# Substitutions in a minibinder against a DUF1436 family protein

Target, a DUF1436 family protein from Mesobacillus: MRDNYGFVSIFIDSFSNLYIIPNSPSKKYEGSLSQVEKVFKLAVPYTDEELEQKVNEALDLFGVIEADDEGKESVIEKVMGIKGYSKATKTLKYISIYWDFEKGYVVEPYQKEKRGYTVLEERTIDVVRDYKPGQLAESIQQALGFASI

Starting binder: REVLKVKLTLRDRDGDELEFANGRMTELSDGRYKVTAQPSDDDDDDDPFGNVVILFRPEDLPPFRITPLDE

The two are predicted to dock like this:
């Protein structure tokens, strides 16, 4: 059972492979979240069930795996094997999913900026806690379609 | 539900301040606020620092500063 919050970062590459990265409270900056060094890679093809299972697994790791904020590279740089955040993410779309106890899942698509991403708040998708199989996966795919470089 | 555009400033252990661009703040169901922002383009290009996500309760005294933007 998830605490009262969970947060996961999802990058998608130009081949549509997903990189699902749990987040946890940062030790370095109180109040902030940091990606943890555990990445669930979903290579195409994957099923709706696999996607939903990995997202829930990643959300359940919030606060369970400690973030290592002392590292010199971001998690996505390590995963892509490319030094430099802007270079590593140049071709990647990004969405986030967080857990809201009352609403369930909140799926947020993002617009790529020169460095980092800006949330497309008007495209945010809420998914109830008791979603039917495939429903969360459908919303994730819709958000990935709204996300842009 | 409502998204407010904000300026976010984090303060590290040494008292140095970091400013973040394109901050967006929203209220969560449990009364906490979530802020997402990104590094300024003019900041440290060599730093492996992407988006920042902040969670806080308004009654807490966090080590960061959030300023509403008038637009």
């Amino acid at each position: 059972m998830r605490d009262n919050y969970g947060f996961v970062s999802i990058f998608i590459d130009s081949f549509s492979n997903l990189y699902i990265i749990p987040n946890s409270p940062s030790k370095k900056y109180e109040g902030s979240l940091s990606q943890v060094e555990k990445v669930f890679k979903l290579a195409v093809p994957y099923t709706d069930e696999e996607l939903e299972q990995k997202v829930n697994e990643a959300l359940d790791l919030f606060g369970v795996i400690e973030a290592d904020d002392e590292g010199k590279e971001s998690v996505i740089e390590k995963v892509m094997g490319i030094k430099g955040y802007s270079k590593a993410t140049k071709t990647l779309k990004y969405i986030s999913i967080y857990w809201d106890f009352e609403k369930g899942y909140v799926v947020e698509p993002y617009q790529k900026e020169k460095r980092g991403y800006t949330v497309l708040e008007e495209r945010t998708i809420d998914v109830v806690r008791d979603y039917k199989p495939g429903q969360l996966a459908e919303s994730i795919q819709q958000a990935l379609g709204f996300a842009s470089i | 539900r409502e998204v407010l555009k904000v300026k976010l400033t984090l303060r590290d252990r040494d008292g140095d301040e970091l400013e973040f661009a394109n901050g967006r703040m929203t209220e969560l169901s449990d009364g906490r606020y979530k802020v997402t922002a990104q590094p300024s383009d003019d900041d440290d290009d060599d730093d492996p620092f992407g988006n920042v996500v902040i969670l806080f309760r308004p009654e807490d005294l966090p080590p960061f500063r959030i300023t509403p933007l008038d637009e």

All structures and binding effects here were inferred by computation, not observed experimentally.

## Step 1: Pro39→Asp/Leu55→Gly

With Pro39→Asp/Leu55→Gly on the binder, predicted binding fell sharply from the baseline. Pro39 had rested on target Arg115, while strand residue Leu55 lay against target Tyr5 and Leu33 and shared a backbone hydrogen bond with target Gly31. The variant could not be placed reliably. Glycine may have emptied a hydrophobic site and loosened the strand.

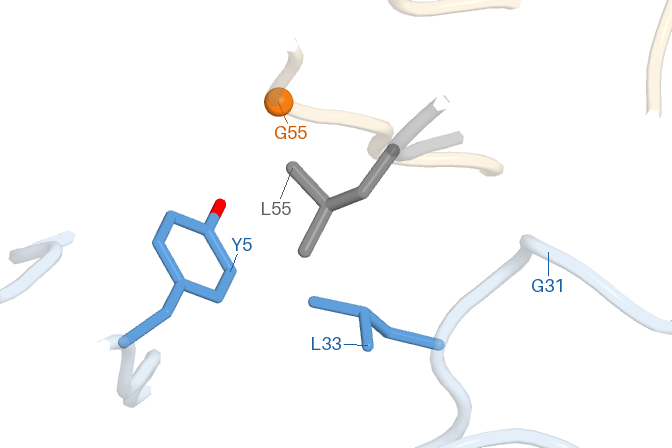
Leu55→Gly beside target Tyr5, Gly31 and Leu33, with the old side chain gray, the new one orange and target residues blue. Dashes in these pictures mark polar contacts in a single prediction; a bond that most other predictions lack is treated as absent in the text.

## Step 2: Leu28→Phe/Leu55→His

Binding was modelled for Leu28→Phe/Leu55→His, and the pair hurt it. Loop residue Leu28 had leaned on target Tyr5 and Tyr98. Again no dependable complex emerged. A polar histidine plausibly suited the hydrophobic surroundings of position 55 poorly, although phenylalanine could share the blame.

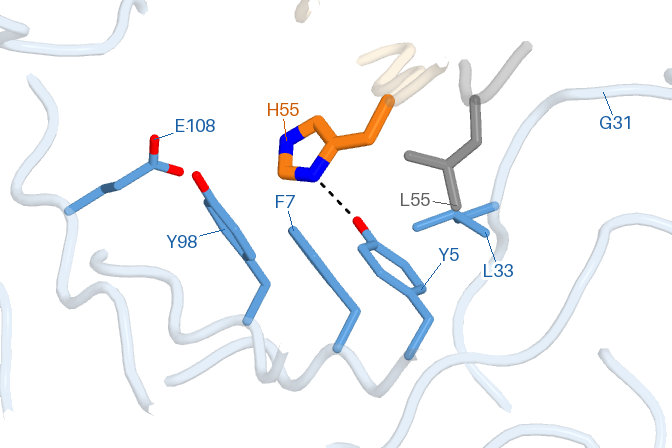
Leu55→His among target Tyr5, Phe7, Leu33 and Tyr98.

## Step 3: Arg1→Gln/Leu28→His/Asp44→Arg

Judged against the baseline, Arg1→Gln/Leu28→His/Asp44→Arg diminished predicted binding. His28 hydrogen-bonded to target Tyr98 and Asp100 but left target Tyr5, and binder Asp30 ended up near target Asp100, possibly repelling it. Position 1 stayed clear of the target, and Arg44 kept the backbone hydrogen bond to target Arg115.

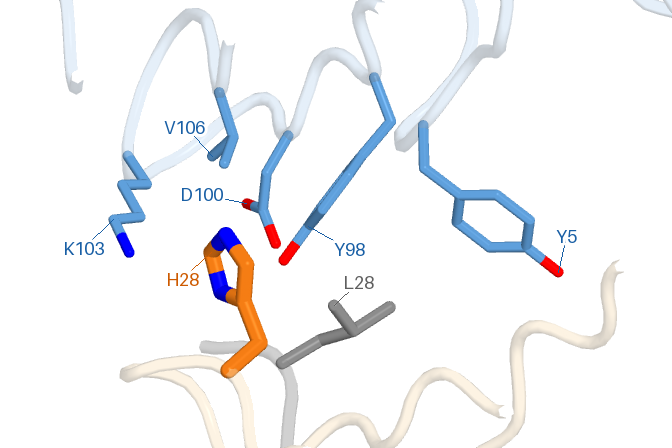
Leu28→His near target Tyr5, Tyr98 and Asp100.

## Step 4: Pro39→Tyr/Ser40→Trp/Ile54→Tyr

Pro39→Tyr/Ser40→Trp/Ile54→Tyr was predicted to bind more loosely than the baseline. Tyr39 still met target Arg115, Trp40 lost serine's glancing contact with it, and strand residue Tyr54 covered target Gly31 and Ser32 as isoleucine had. The aromatic rings found no new partners, but the contacts did not clearly explain the decline.

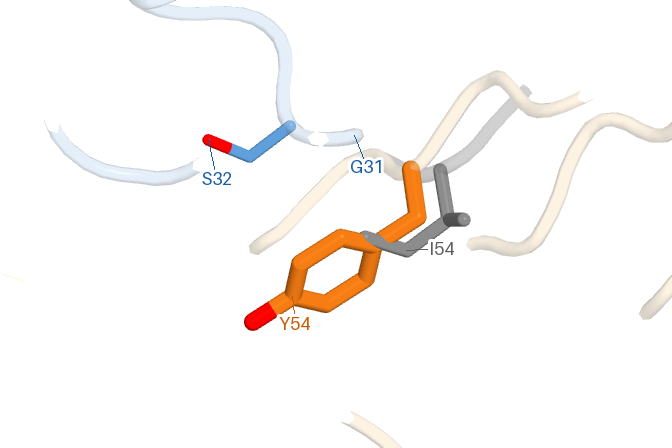
Ile54→Tyr beside target Gly31 and Ser32.

## Step 5: Thr36→Met/Gly50→Trp

What Thr36→Met/Gly50→Trp did was greatly reduce predicted binding. Strand residue Thr36 had only grazed target Tyr110 and Val119, and loop residue Gly50 target Tyr85. The variant's placement was uncertain. Larger side chains may have lacked room, or the loop may have needed glycine's backbone freedom.

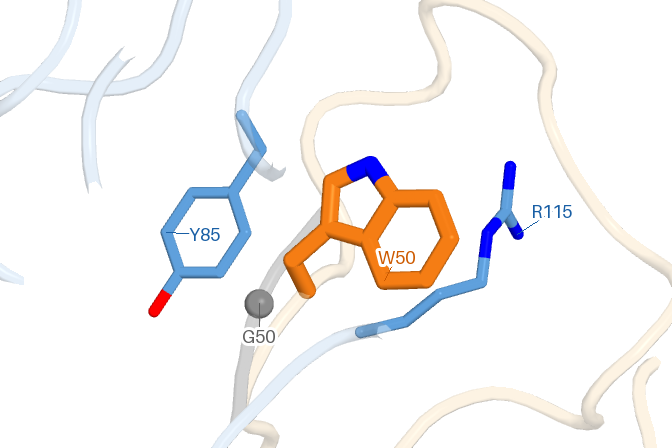
Gly50→Trp near target Tyr85 and Arg115.

## Step 6: Leu10→Ser/Arg24→Gln/Pro48→Asp

With Leu10→Ser/Arg24→Gln/Pro48→Asp, computed binding stayed about level, and the baseline was retained. Ser10 lost leucine's contact with target Tyr29, and Gln24 gave up a salt bridge to target Glu121. Asp48 traded contact with target Lys72 and Glu73 for a salt bridge to target Arg115. Gains and losses may have cancelled, or these contacts mattered little.

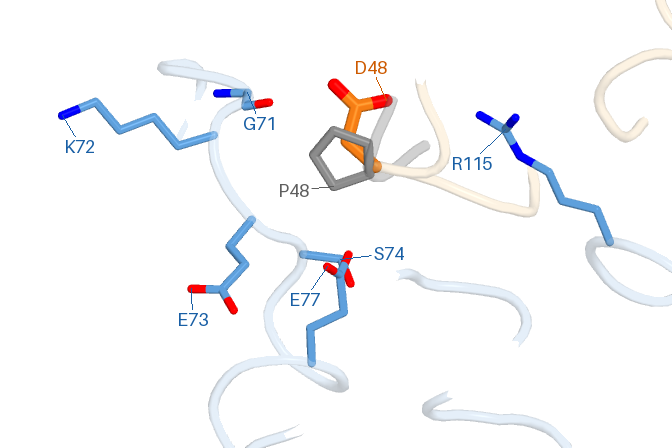
Pro48→Asp with target Lys72, Glu73 and Arg115.

## Step 7: Asp45→Val/Phe49→His/Val53→Ala

Modelling of Asp45→Val/Phe49→His/Val53→Ala indicated that it hurt binding. Val45 replaced a salt bridge to target Arg115 with a backbone hydrogen bond, and His49 skimmed target Tyr85 as phenylalanine had. Strand residue Ala53 kept valine's contacts with target Phe7 and Leu33, including the backbone pairing, but probably filled that hydrophobic patch less well.

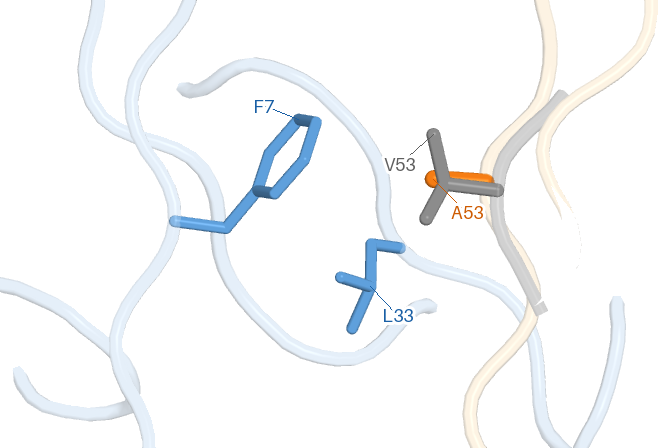
Val53→Ala against target Phe7 and Leu33.

## Step 8: Gln38→Pro/Asp42→Glu/Asp45→Pro

Relative to the baseline, Gln38→Pro/Asp42→Glu/Asp45→Pro improved predicted binding, and it became the new baseline. Pro38 gave up a hydrogen bond to target Thr118 and lay against target Glu113 and Gly116. Glu42 reached target Arg115, whereas Asp42 had lacked a steady partner. Pro45 exchanged the salt bridge with target Arg115 for contact with target Lys87.

Nearby, binder Asp46 formed a salt bridge to target Lys87, and binder Asp47 paired backbones with target Tyr85. The prolines may have stiffened this acidic loop in a useful shape, though no substitution was tested alone.

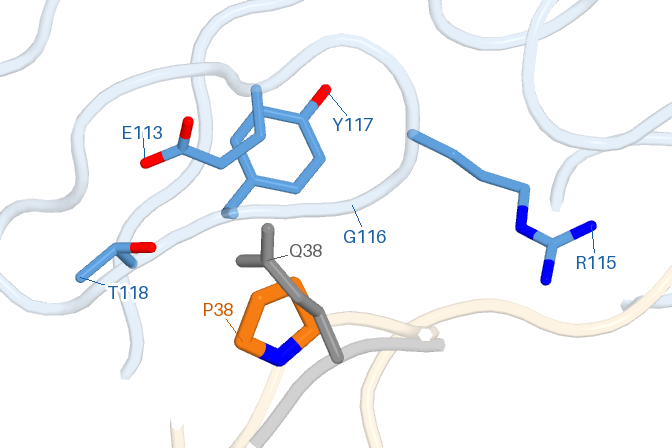
Gln38→Pro near target Glu113, Gly116 and Thr118.

## Step 9: Val3→Arg/Leu28→Ile/Gly50→Gln

Val3→Arg/Leu28→Ile/Gly50→Gln gave a looser predicted complex than the baseline. Arg3 added a salt bridge to target Glu122, and Gln50 reached target Gln35 and Tyr85. Ile28 kept target Tyr98 and gained a backbone hydrogen bond to target Lys103, but left target Tyr5. The new contacts may not have repaid the cost of rearranging the loops or replacing glycine.

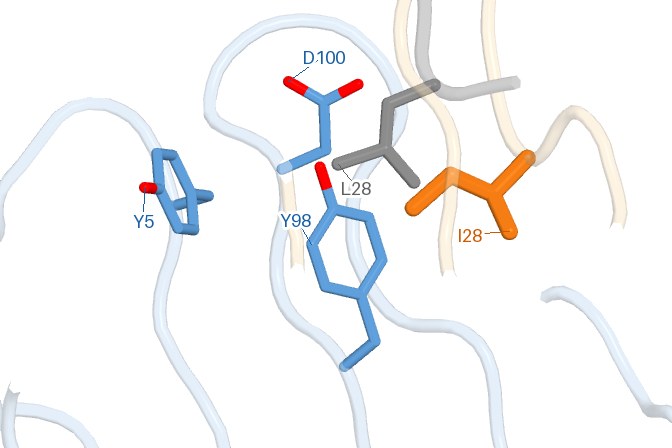
Leu28→Ile near target Tyr5, Tyr98 and Asp100.

## Step 10: Lys34→Trp/Asp46→His/Asn51→Leu

The effect of Lys34→Trp/Asp46→His/Asn51→Leu was to cut predicted binding severely. Strand residue Trp34 touched target Phe7 and Tyr98 but lost lysine's salt bridge to target Glu108. His46 lost the bridge to target Lys87, bonding through its backbone to target Tyr29 instead. Leu51 moved to target Tyr94 and Tyr110, giving up asparagine's hydrogen bond to the target Tyr117 backbone. Nonpolar contact apparently could not replace these polar pairings.

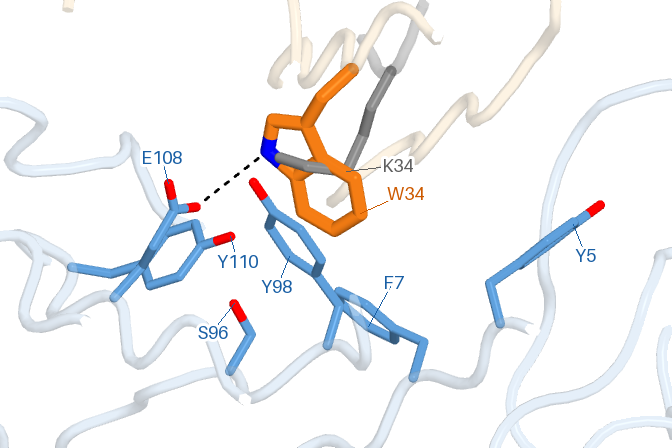
Lys34→Trp among target Phe7, Tyr98 and Glu108.

## Step 11: Leu28→Pro/Asp41→Ser/Phe49→Lys

With Leu28→Pro/Asp41→Ser/Phe49→Lys, predicted binding rose, and the baseline advanced to this variant. Pro28 sat against target Tyr98 and Val106, away from target Tyr5, so losing that tyrosine alone was unlikely to explain the earlier declines. Ser41, previously out of contact, brushed target Arg115. Lys49 settled against target Lys72 and Ser74, whereas phenylalanine had only skimmed target Tyr85 and Arg115.

The binder also shifted: its Ser29 and Arg32 hydrogen-bonded to target Tyr98, and its Arg13 paired backbones with target Lys28. Proline may have helped shape its loop, but the gain could not be assigned to one substitution.

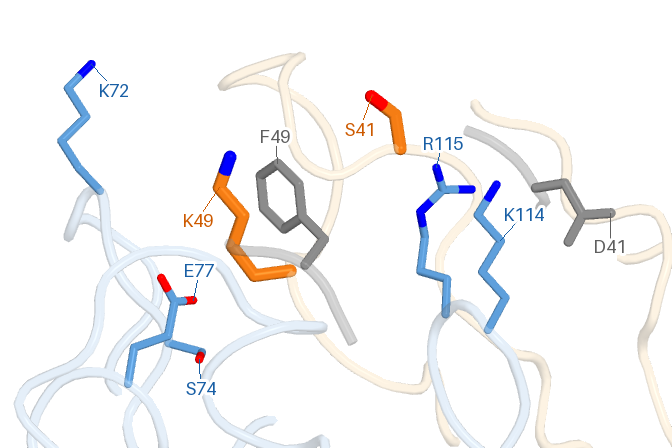
Phe49→Lys and Asp41→Ser with target Lys72, Ser74 and Arg115.

## Step 12: Arg1→Gln/Pro45→Leu

Binding was computed for Arg1→Gln/Pro45→Leu, which weakened it. Arg1 had by now formed a salt bridge with target Asp126, despite lying near the positive target Lys103. Gln1 instead hydrogen-bonded to the target Glu122 backbone. Leu45 lost proline's backbone hydrogen bond to target Lys28, and the bridge from binder Glu42 to target Arg115 disappeared. Lost charge or a slacker loop could have been responsible.

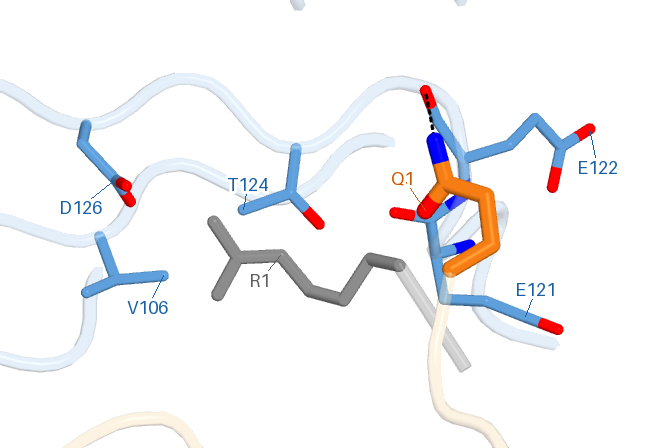
Arg1→Gln near target Glu122, Thr124 and Asp126.

## Step 13: Pro48→Val/Ile54→Asn

Compared with the baseline, Pro48→Val/Ile54→Asn greatly diminished predicted binding. Pro48 had lain on target Tyr29, whereas valine made only faint contact with target Glu77 and Tyr85. Asn54 added a hydrogen bond to target Ser32, but binder Arg13 lost its backbone pairing with target Lys28. Asparagine favors strands less than isoleucine does and may have unsettled this edge.

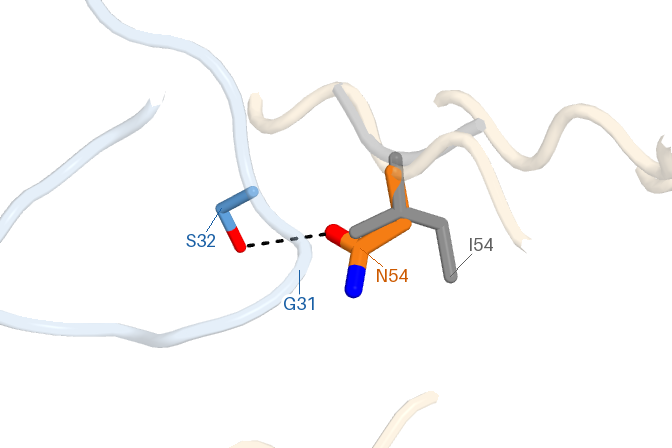
Ile54→Asn beside target Gly31 and Ser32.

## Step 14: Asp12→Thr/Leu55→Ile

Asp12→Thr/Leu55→Ile was predicted to bind more tightly and was carried forward as the baseline. Thr12 kept the contact with target Tyr29, while binder Arg11 gained backbone pairing with target Glu30. Ile55 retained target Tyr5, Leu33 and Tyr98 and also reached target Phe7. Both new residues are β-branched and may have steadied their strands, with isoleucine preserving the hydrophobic character that glycine and histidine lacked.

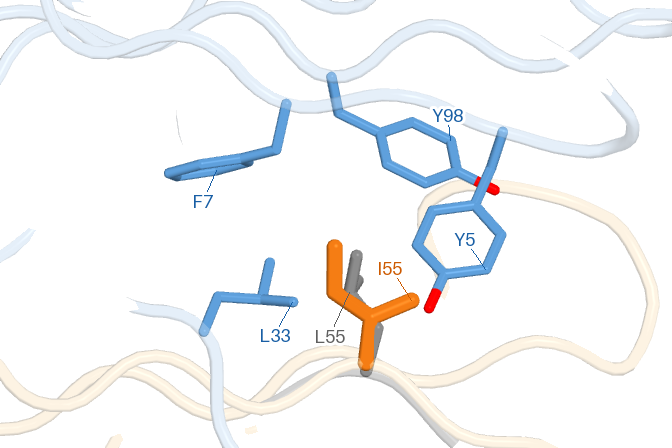
Leu55→Ile among target Tyr5, Phe7, Leu33 and Tyr98.

## Step 15: Lys34→Ala/Asn51→Phe

What Lys34→Ala/Asn51→Phe did was lower predicted binding steeply. No trustworthy bound arrangement was found. Alanine could not form lysine's salt bridge to target Glu108, nor phenylalanine the side-chain hydrogen bond to target Tyr117. This echoed step 10, but both positions changed together each time, so their shares remained unresolved.

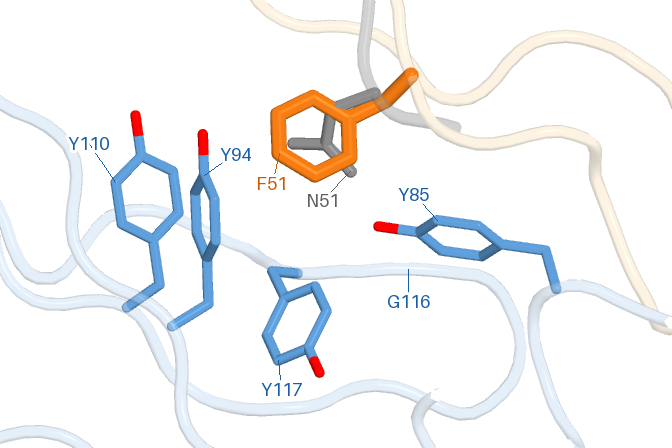
Asn51→Phe near target Tyr94, Tyr110 and Tyr117.

## Step 16: Val3→Tyr/Ser40→Asp/Pro63→Ser

With Val3→Tyr/Ser40→Asp/Pro63→Ser, computed binding dropped far below the baseline. Val3 had touched target Glu121, the Ser40 backbone had hydrogen-bonded to target Arg115, and Pro63 had covered target Glu30 and Gly31. The variant could not be positioned with confidence, leaving the cause open. Serine may have provided too little nonpolar surface or rigidity at position 63.

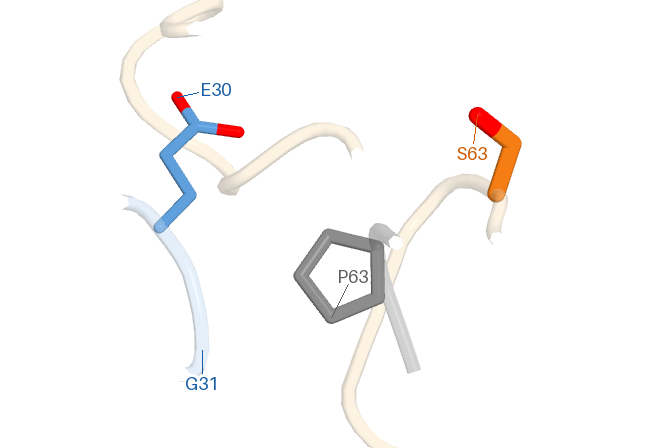
Pro63→Ser beside target Glu30 and Gly31, with the variant overlaid on the earlier design's pose.

## Step 17: Lys34→Arg/Pro45→Ser/Ile54→Leu

Binding was modelled for Lys34→Arg/Pro45→Ser/Ile54→Leu, which hurt it. Arg34 preserved the salt bridge to target Glu108, and Leu54 still touched target Ser32. Ser45 lost proline's hydrogen bond to target Lys28, while binder Ser40 and Glu42 lost theirs to target Arg115 and Tyr85, respectively. A more mobile loop was a plausible cause, as was the loss of β-branching at position 54.

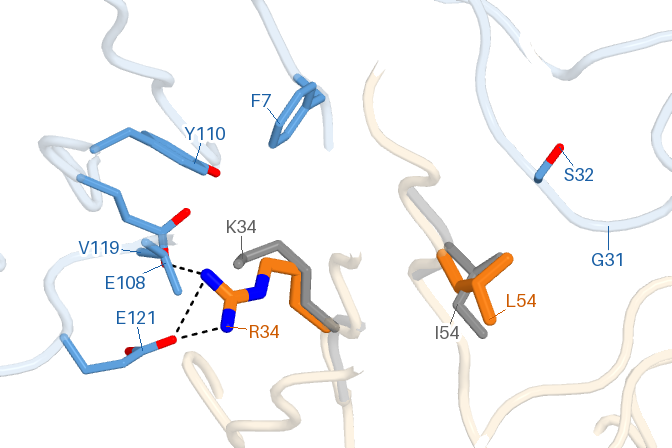
Lys34→Arg and Ile54→Leu with target Glu108, Gly31 and Ser32.

## The resulting design

The best design combined the substitutions of steps 8, 11 and 14. It had a confidently modelled interface and was predicted to bind far better than the starting binder.

Final binder: REVLKVKLTLRTRDGDELEFANGRMTEPSDGRYKVTAPPSSEDDPDDPKGNVVIIFRPEDLPPFRITPLDE

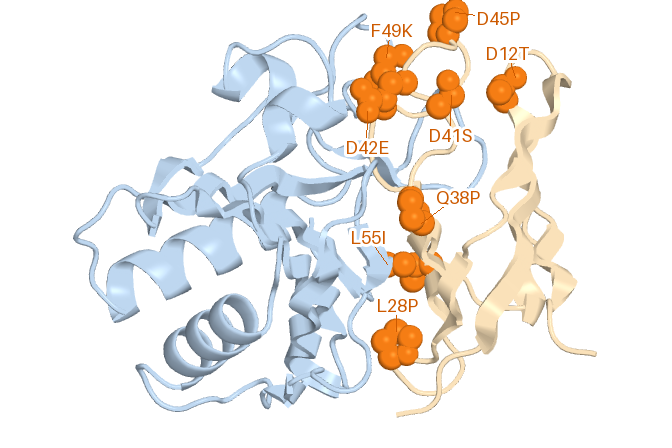
The final complex, with the target pale blue, the binder pale orange and side chains that differ from the start as orange spheres.

## What the predictions favored

Substitutions always came in groups, so preferences at single positions remained inferences. The predictions favored a β-branched hydrophobic strand, Val53, Ile54 and Ile55, with positions 53 and 55 filling the patch formed by target Tyr5, Phe7, Leu33 and Tyr98. Binder residues 11 to 13 added backbone pairing along target Lys28 to Glu30.

Around this core, they favored a positive side chain at binder position 34 facing target Glu108, Asn51 bonding to the target Tyr117 backbone, and polar Ser29 and Arg32 beside target Tyr98 and Asp100. Prolines at binder positions 28, 38 and 45 accompanied gains, possibly by fixing loop shape.

The predictions argued against shrinking positions 53 or 55, making position 55 polar, or replacing Ile54, Gly50 or Pro45. They also disfavored trading Lys34 and Asn51 for nonpolar residues. An added hydrogen bond or salt bridge did not by itself signal better predicted binding.